The target is a RidA family protein from Pseudomonadota.

Target sequence: MNNEEIVRSGTTARWSDTVAWNGLLFLCEVPEKLDADIAAQAREMLGMLAKRLADNDSSPERLLSVTIYLPQAQDLARFNEIWEAWLPASCAPVRACIHAALTNPLMRVEIQAMAARRHSAH

Starting nanobody, numbered sequentially along the chain: QVQLQESGGGLVQPGGSLRLSCAASGTLSTNYFLGWYRQAPGKERELVASIYPGDITFYAESVEGRFTISRDNVKNTLYLQMNSLKPEDTAMYYCRDSATDSWGQGTQVTVSS

Here is the predicted structure of the unmutated complex.
Amino acid sequence: MNNEEIVRSGTTARWSDTVAWNGLLFLCEVPEKLDADIAAQAREMLGMLAKRLADNDSSPERLLSVTIYLPQAQDLARFNEIWEAWLPASCAPVRACIHAALTNPLMRVEIQAMAARRHSAH
Amino acid sequence: QVQLQESGGGLVQPGGSLRLSCAASGTLSTNYFLGWYRQAPGKERELVASIYPGDITFYAESVEGRFTISRDNVKNTLYLQMNSLKPEDTAMYYCRDSATDSWGQGTQVTVSS
């Protein structure tokens, strides 16, 4: 598979779950259990992110850039504790963390990420 | 407060195998990253394997296919099975539980002919 091919997974009329191109992986994750607090929503979302990275030849230490959407500004400190514990040492990506309303008002967090994929010898 | 103790290192010939263990004094994290790092003399510590909730595992390219990380929640122990060992795998190996920012004391692995 050449590096210029765009590979999409989980494609609907409105989005794809992942898009890969030229060794880069693009994705977004949101929590599903929206009746939970920020800690539970963040842990679920980051667990989904780890799984998506693993399924796409990537990993948390290969994250390049993330944008964190955090509608409630008071959630920042708790989210940061969970985020820092989730990352391996010395591998934090470029990060923006912004206060913005999300389309579902129960959603306490969303992440948009770009990661480097590993090259396969086969 | 969790304390970590690595064991299982030693001297092996190239192509040999070792199994490293990391015993925790408290409960190993089930919500966060657990990992094995290694540090060769004069080099920075590097992540070689990690495991996340749901048994999602990651490996450094240099060890993929040869090393296997696993955990036993009953024994409260993290493992690293190392097969097909090479001289470049020679290093001090450390386990880490990211929830507590804890490091173990390390266990030496030496691969030489």

Every structure and binding effect described here was predicted by computation, not measured.

## Asparagine at 52, aspartate at 98

Y52N with S98D was predicted to destabilize the complex severely. In the parent, Y52 of CDR2 lay against the target's A50, P60 and W86 and hydrogen-bonded to the W86 backbone. S98 of CDR3 hydrogen-bonded to the backbone of target A85. The variant had no reliable pose, and either mutation could have been responsible.

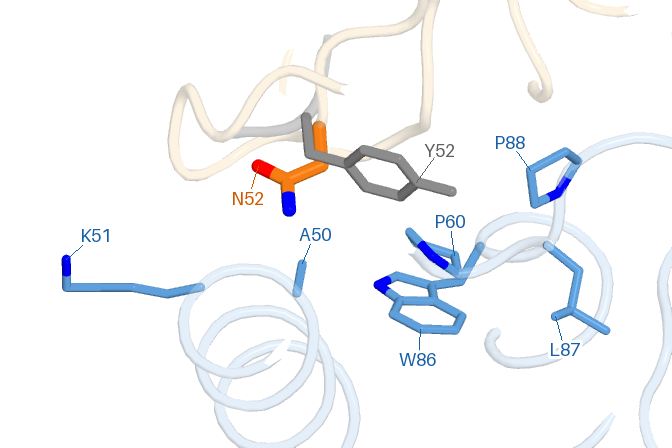
Y52N overlaid on the parent's pose near target A50, P60 and W86, with the old side chain gray, the new one orange and the target's residues blue. These views use one predicted model apiece and draw its polar contacts as dashes; the text counts only contacts that most of the models share.

## Tryptophan at 52 with two CDR1 mutations

The variant carrying T30S, N31I and Y52W was expected to be a much weaker binder. T30 had made no lasting contact, and N31 only grazed target R43. The model could not place the variant, but Y52W was the likeliest cause, since tryptophan is bulkier and lacks tyrosine's hydroxyl.

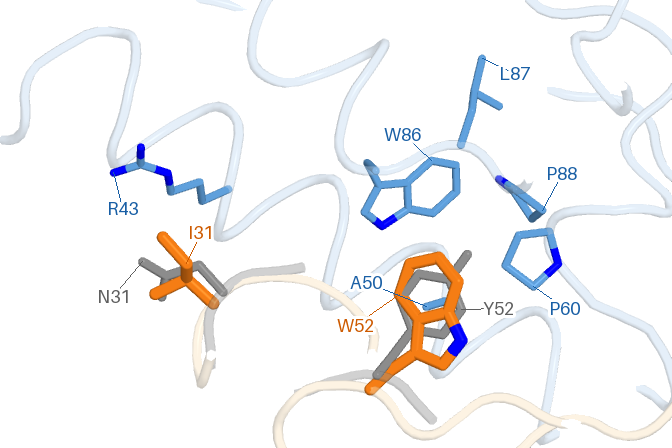
Y52W and N31I with target R43, P60 and W86.

## Aspartate at 98 alone

S98D alone had a strongly negative predicted effect. Serine's hydrogen bond to the target's A85 backbone gave way to an uncertain pose. Aspartate is larger and cannot normally donate a hydrogen bond, so it probably suited the nearby backbone carbonyls poorly.

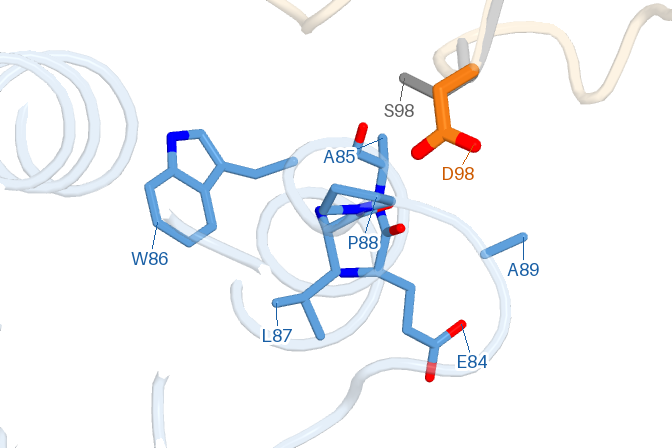
S98D overlaid on the parent's pose beside target E84 and A85.

## Phenylalanine at 52 with two CDR3 mutations

With Y52F, S98M and A99I, the nanobody was far less likely to bind, by the model. Phenylalanine kept the ring but lacked the hydroxyl for bonding to target W86. Methionine put a long side chain beside target A85, while A99 had no steady contact to lose. No dependable pose emerged to separate these effects.

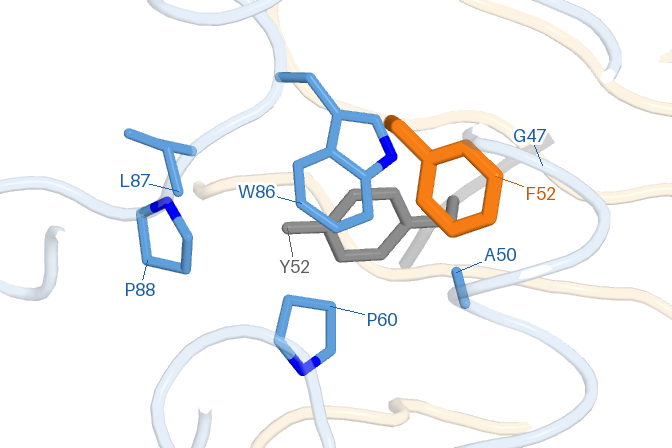
Y52F near target A50, P60 and W86.

## Aliphatic residues at 32, 33 and 58

Y32M, F33L and F58V together were predicted to destabilize the complex greatly. In CDR1, Y32 had hydrogen-bonded to target R43 and rested on A85, while F33 lay on target P88. F58 of CDR2 had covered the target's helical A50, L53 and A54 and the adjoining S58–P60 stretch. With these rings gone, the pose became unreliable, perhaps because too little surface was buried.

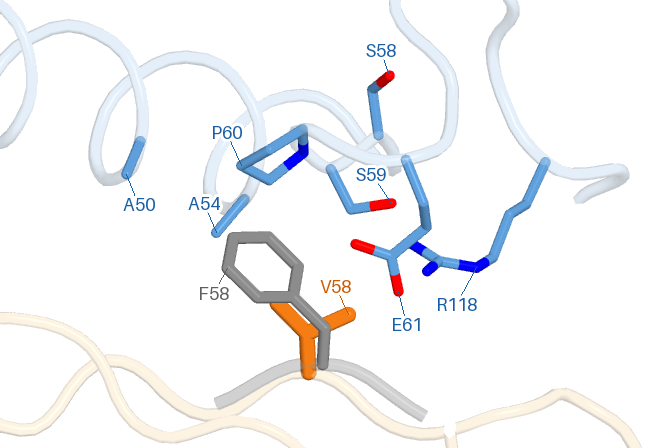
F58V with target A50, A54 and P60.

## Threonine at 32, valine at 58, aspartate at 98

The predicted effect of Y32T, F58V and S98D was heavily negative. The parent's contacts with target R43, A85 and the patch around P60 gave way to no settled arrangement. Because S98D had sufficed for such a loss, this variant revealed little about the other mutations.

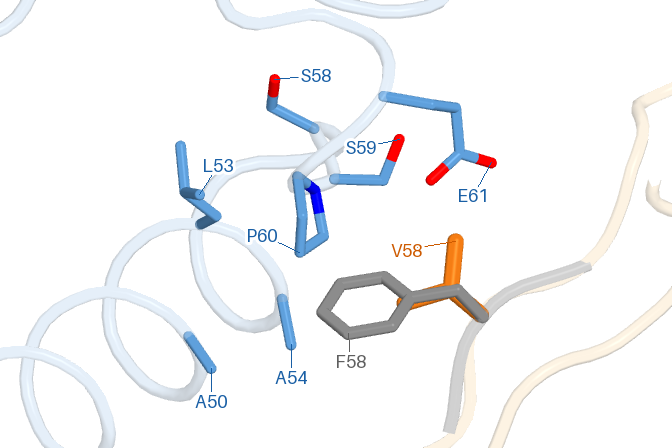
F58V overlaid on the parent's pose at target A50, L53, A54 and P60.

## Asparagine at 32, tyrosine at 58, lysine at 98

Combining Y32N, F58Y and S98K gave what was expected to be a far weaker binder, with no trustworthy pose. Asparagine shortened the reach toward target R43, tyrosine added a hydroxyl at the largely nonpolar patch around target P60, and lysine may have crowded target A85. The blame could not be apportioned.

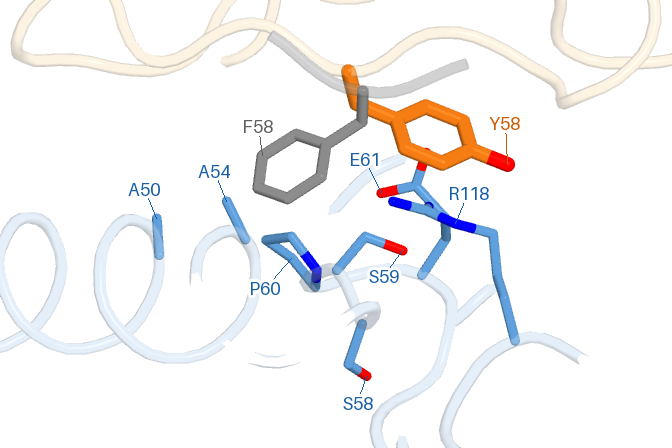
F58Y near target A54, S58, S59 and P60.

## Aspartate at 52, glycine at 96

Y52D with R96G made binding much less likely, by the model, and left the pose unresolved. R96 of CDR3 had only brushed target A89. The larger cost plausibly came from exchanging the Y52 ring for a short, charged group beside target P60 and W86.

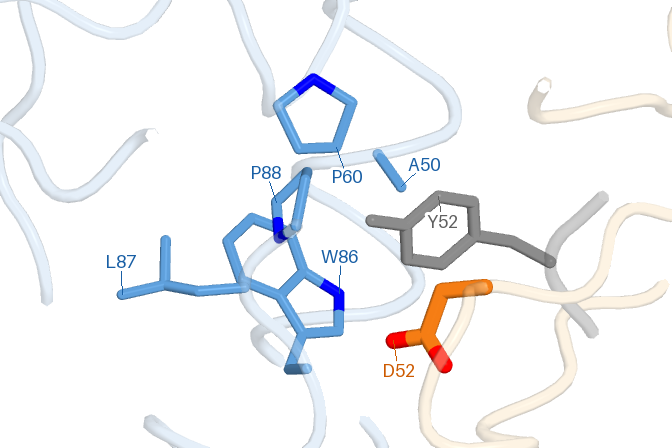
Y52D with target A50, P60 and W86.

## Serines in CDR2, isoleucine at 99

A large destabilization was predicted for I56S, F58S and A99I. I56 had leaned on the target's helix at A50 and K51, next to the patch under F58. Small polar serines probably could not replace this hydrophobic cover, although no credible pose emerged and A99I was not tested alone.

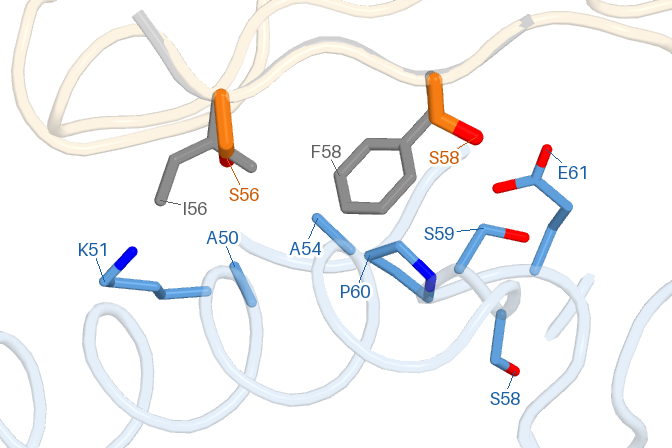
F58S and I56S overlaid on the parent's pose at target A50, K51, A54 and P60.

## Glycine at 98

S98G was predicted to stabilize the complex greatly, and this variant became the parent. Serine's hydrogen bond disappeared, and glycine only skimmed target E84 and A85. Elsewhere, framework L47 gained contact with target E61, while F33 now touched target W86 and formed a main-chain hydrogen bond with A85. Removing the side chain may have let the nanobody settle closer, outweighing the lost bond.

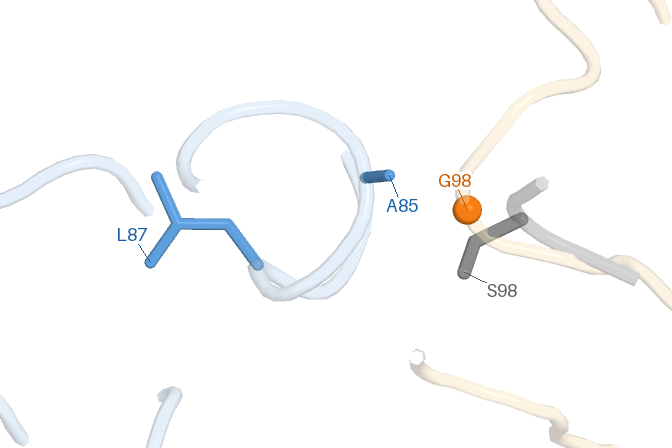
S98G beside target A85 and L87.

## Leucine at 58, aspartate at 59

The F58L and Y59D variant was expected to bind far more weakly than the new parent, and it could not be placed reliably. Leucine offered less flat surface to the patch around target P60. Y59 had bonded to target R118 through its backbone, so any harm from aspartate was probably indirect.

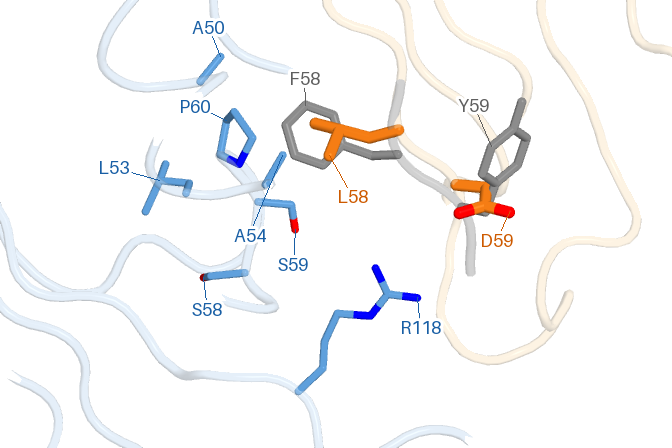
F58L and Y59D with target A54, P60 and R118.

## Aromatic residues at 33 and 98

For F33Y with G98F, the predicted effect was sharply negative. F33 had fitted against target W86 and P88, with G98 close to target A85. Both mutations added bulk along this stretch, and crowding may explain why no firm pose remained.

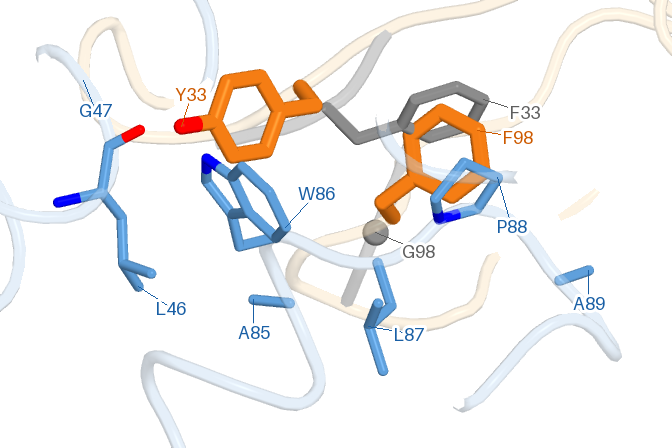
F33Y and G98F overlaid on the parent's pose along target A85 to A89.

## Hydrophobic exchanges at 33, 56 and 59

F33W, I56L and Y59F were together predicted to destabilize the complex markedly, leaving its geometry uncertain. Leucine reshaped the side chain facing target A50 and K51, and phenylalanine retained the backbone that had bonded to target R118. The larger ring beside target W86 and P88 seemed the more disruptive change, but it was not isolated here.

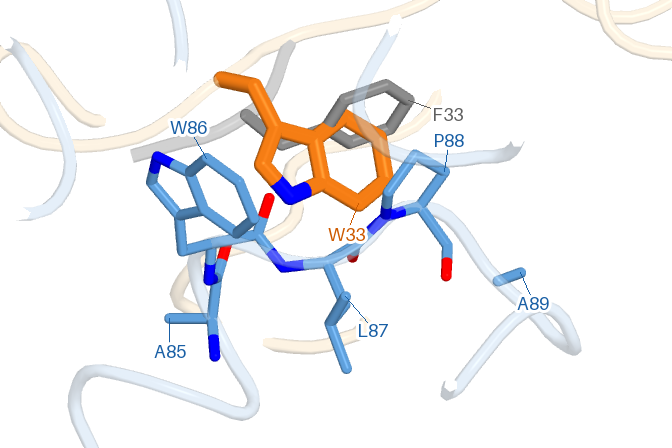
F33W overlaid on the parent's pose near target A85, W86 and P88.

## Leucine at 31, glutamine at 33, glutamate at 99

The N31L, F33Q and A99E variant was expected to be a stronger binder and was carried forward. L31 lay against target R43, as asparagine had, and E99 remained in light contact with target A85. Q33 kept the contact with target P88 but lost those with A85 and W86. The binder's Y32 gained packing against target I82, and its Y37 against target A89, while its E61 went from a salt bridge with target R118 to simple contact. These mixed changes did not clearly explain the gain.

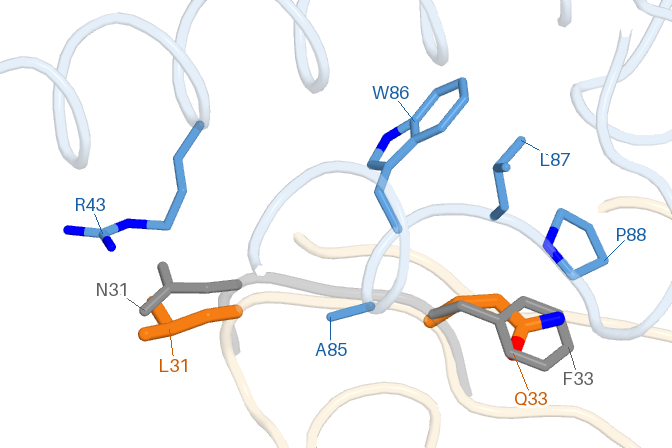
F33Q and N31L with target R43, W86 and P88.

## Glycine at 32, glutamate at 54

Y32G with G54E had a positive predicted effect, making this variant the next parent. Y32 had touched target R43, I82, A85 and W86, whereas glycine merely grazed A85. Position 54 in CDR2 made no persistent contact before or after. However, Q33 gained the main-chain hydrogen bond with target A85 and contact with W86, and E99 formed a salt bridge with target R43. Removing the ring may have made room for these interactions, though a contribution from G54E could not be excluded.

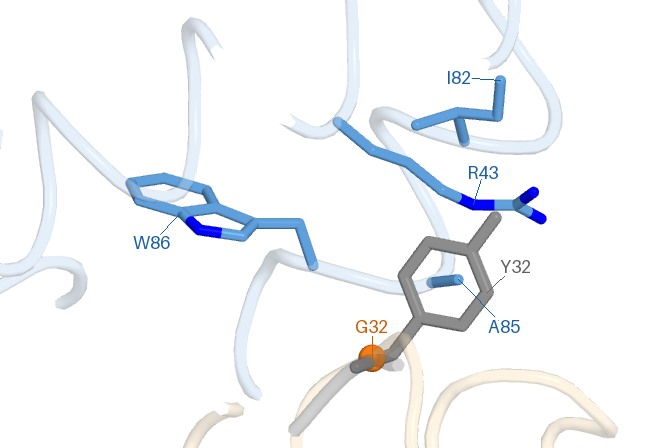
Y32G near target R43, I82, A85 and W86.

## Tryptophan at 33 alone

By the model, Q33W was much less likely to bind. Glutamine's fit against target A85, W86 and P88 was replaced by an ill-defined pose. A site that had accepted phenylalanine and glutamine was probably too tight for tryptophan.

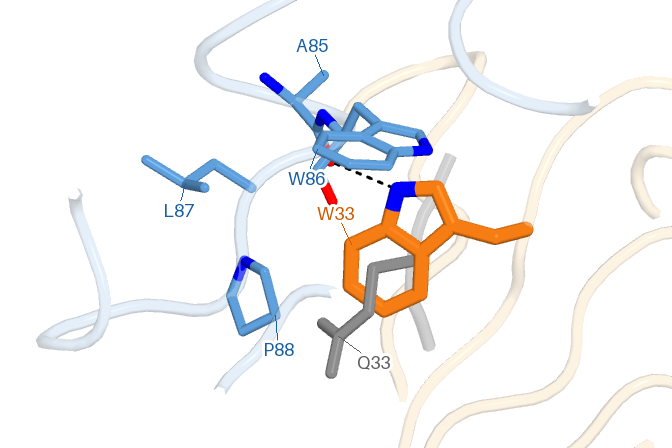
Q33W with target A85, W86 and P88.

## Isoleucine at 98

G98I was predicted to be strongly destabilizing. Glycine had sat just against target E84 and A85, and with isoleucine no convincing pose was found. Every variant with a residue larger than serine here had fared badly, suggesting a shortage of room regardless of charge or polarity.

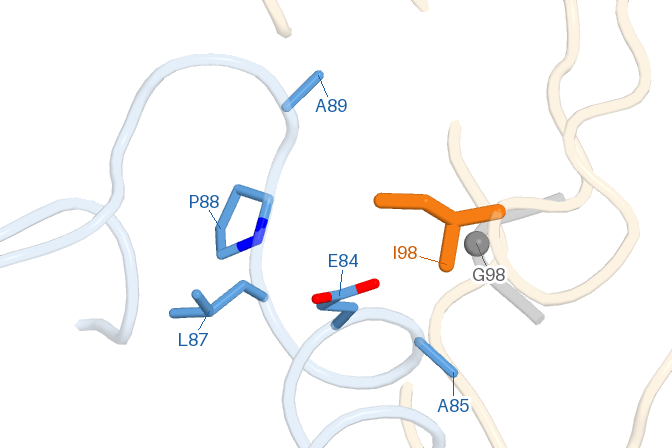
G98I beside target E84, A85 and L87.

## Serine at 33

Q33S was expected to be a much weaker binder. Serine kept the main-chain bond with target A85 and added hydrogen bonds to the backbone of A85 and W86, while Y52 regained contact with target A50. Yet the packing against target W86 and P88 was lost. The new bonds apparently could not make up for the surface that a longer side chain had covered.

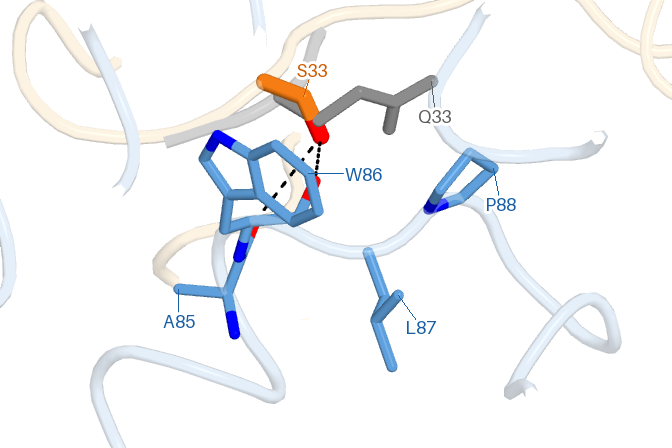
Q33S near target A85, W86 and P88.

## The resulting design and what the target favors

The best design carried N31L, Y32G, F33Q, G54E, S98G and A99E. It was expected to be a far stronger binder than the starting nanobody, and its interface was modelled with confidence.

Its sequence: QVQLQESGGGLVQPGGSLRLSCAASGTLSTLGQLGWYRQAPGKERELVASIYPEDITFYAESVEGRFTISRDNVKNTLYLQMNSLKPEDTAMYYCRDGETDSWGQGTQVTVSS

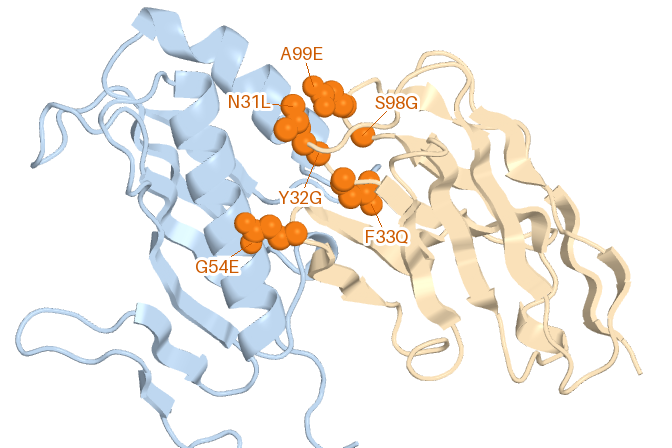
The whole final complex, with the target pale blue, the binder pale orange and the side chains that differ from the start as orange spheres.

The predictions favored a hydrophobic CDR2 face: Y52 against target P60 and W86 with its hydrogen bond to the W86 backbone, I56 on target A50 and K51, and F58 across the patch from target A50 to P60. Every variant altering these residues fared badly, although each also carried other mutations.

Along target A85 to A89, the predictions favored a close fit. Glycine was best at binder position 98, and glycine at 32 was part of a predicted gain. Position 33 suited a medium-sized side chain such as glutamine, able to reach target W86 and P88. The binder's Y37, L47, R96 and W103 supported this region.

Target arginines offered polar anchors: R43 paired with the binder's E99, with L31 alongside, and R118 with the binder's E64 and Y59 backbone. The predictions argued against bulk at 98, against tryptophan or serine at 33, and against giving up nonpolar packing merely to add hydrogen bonds.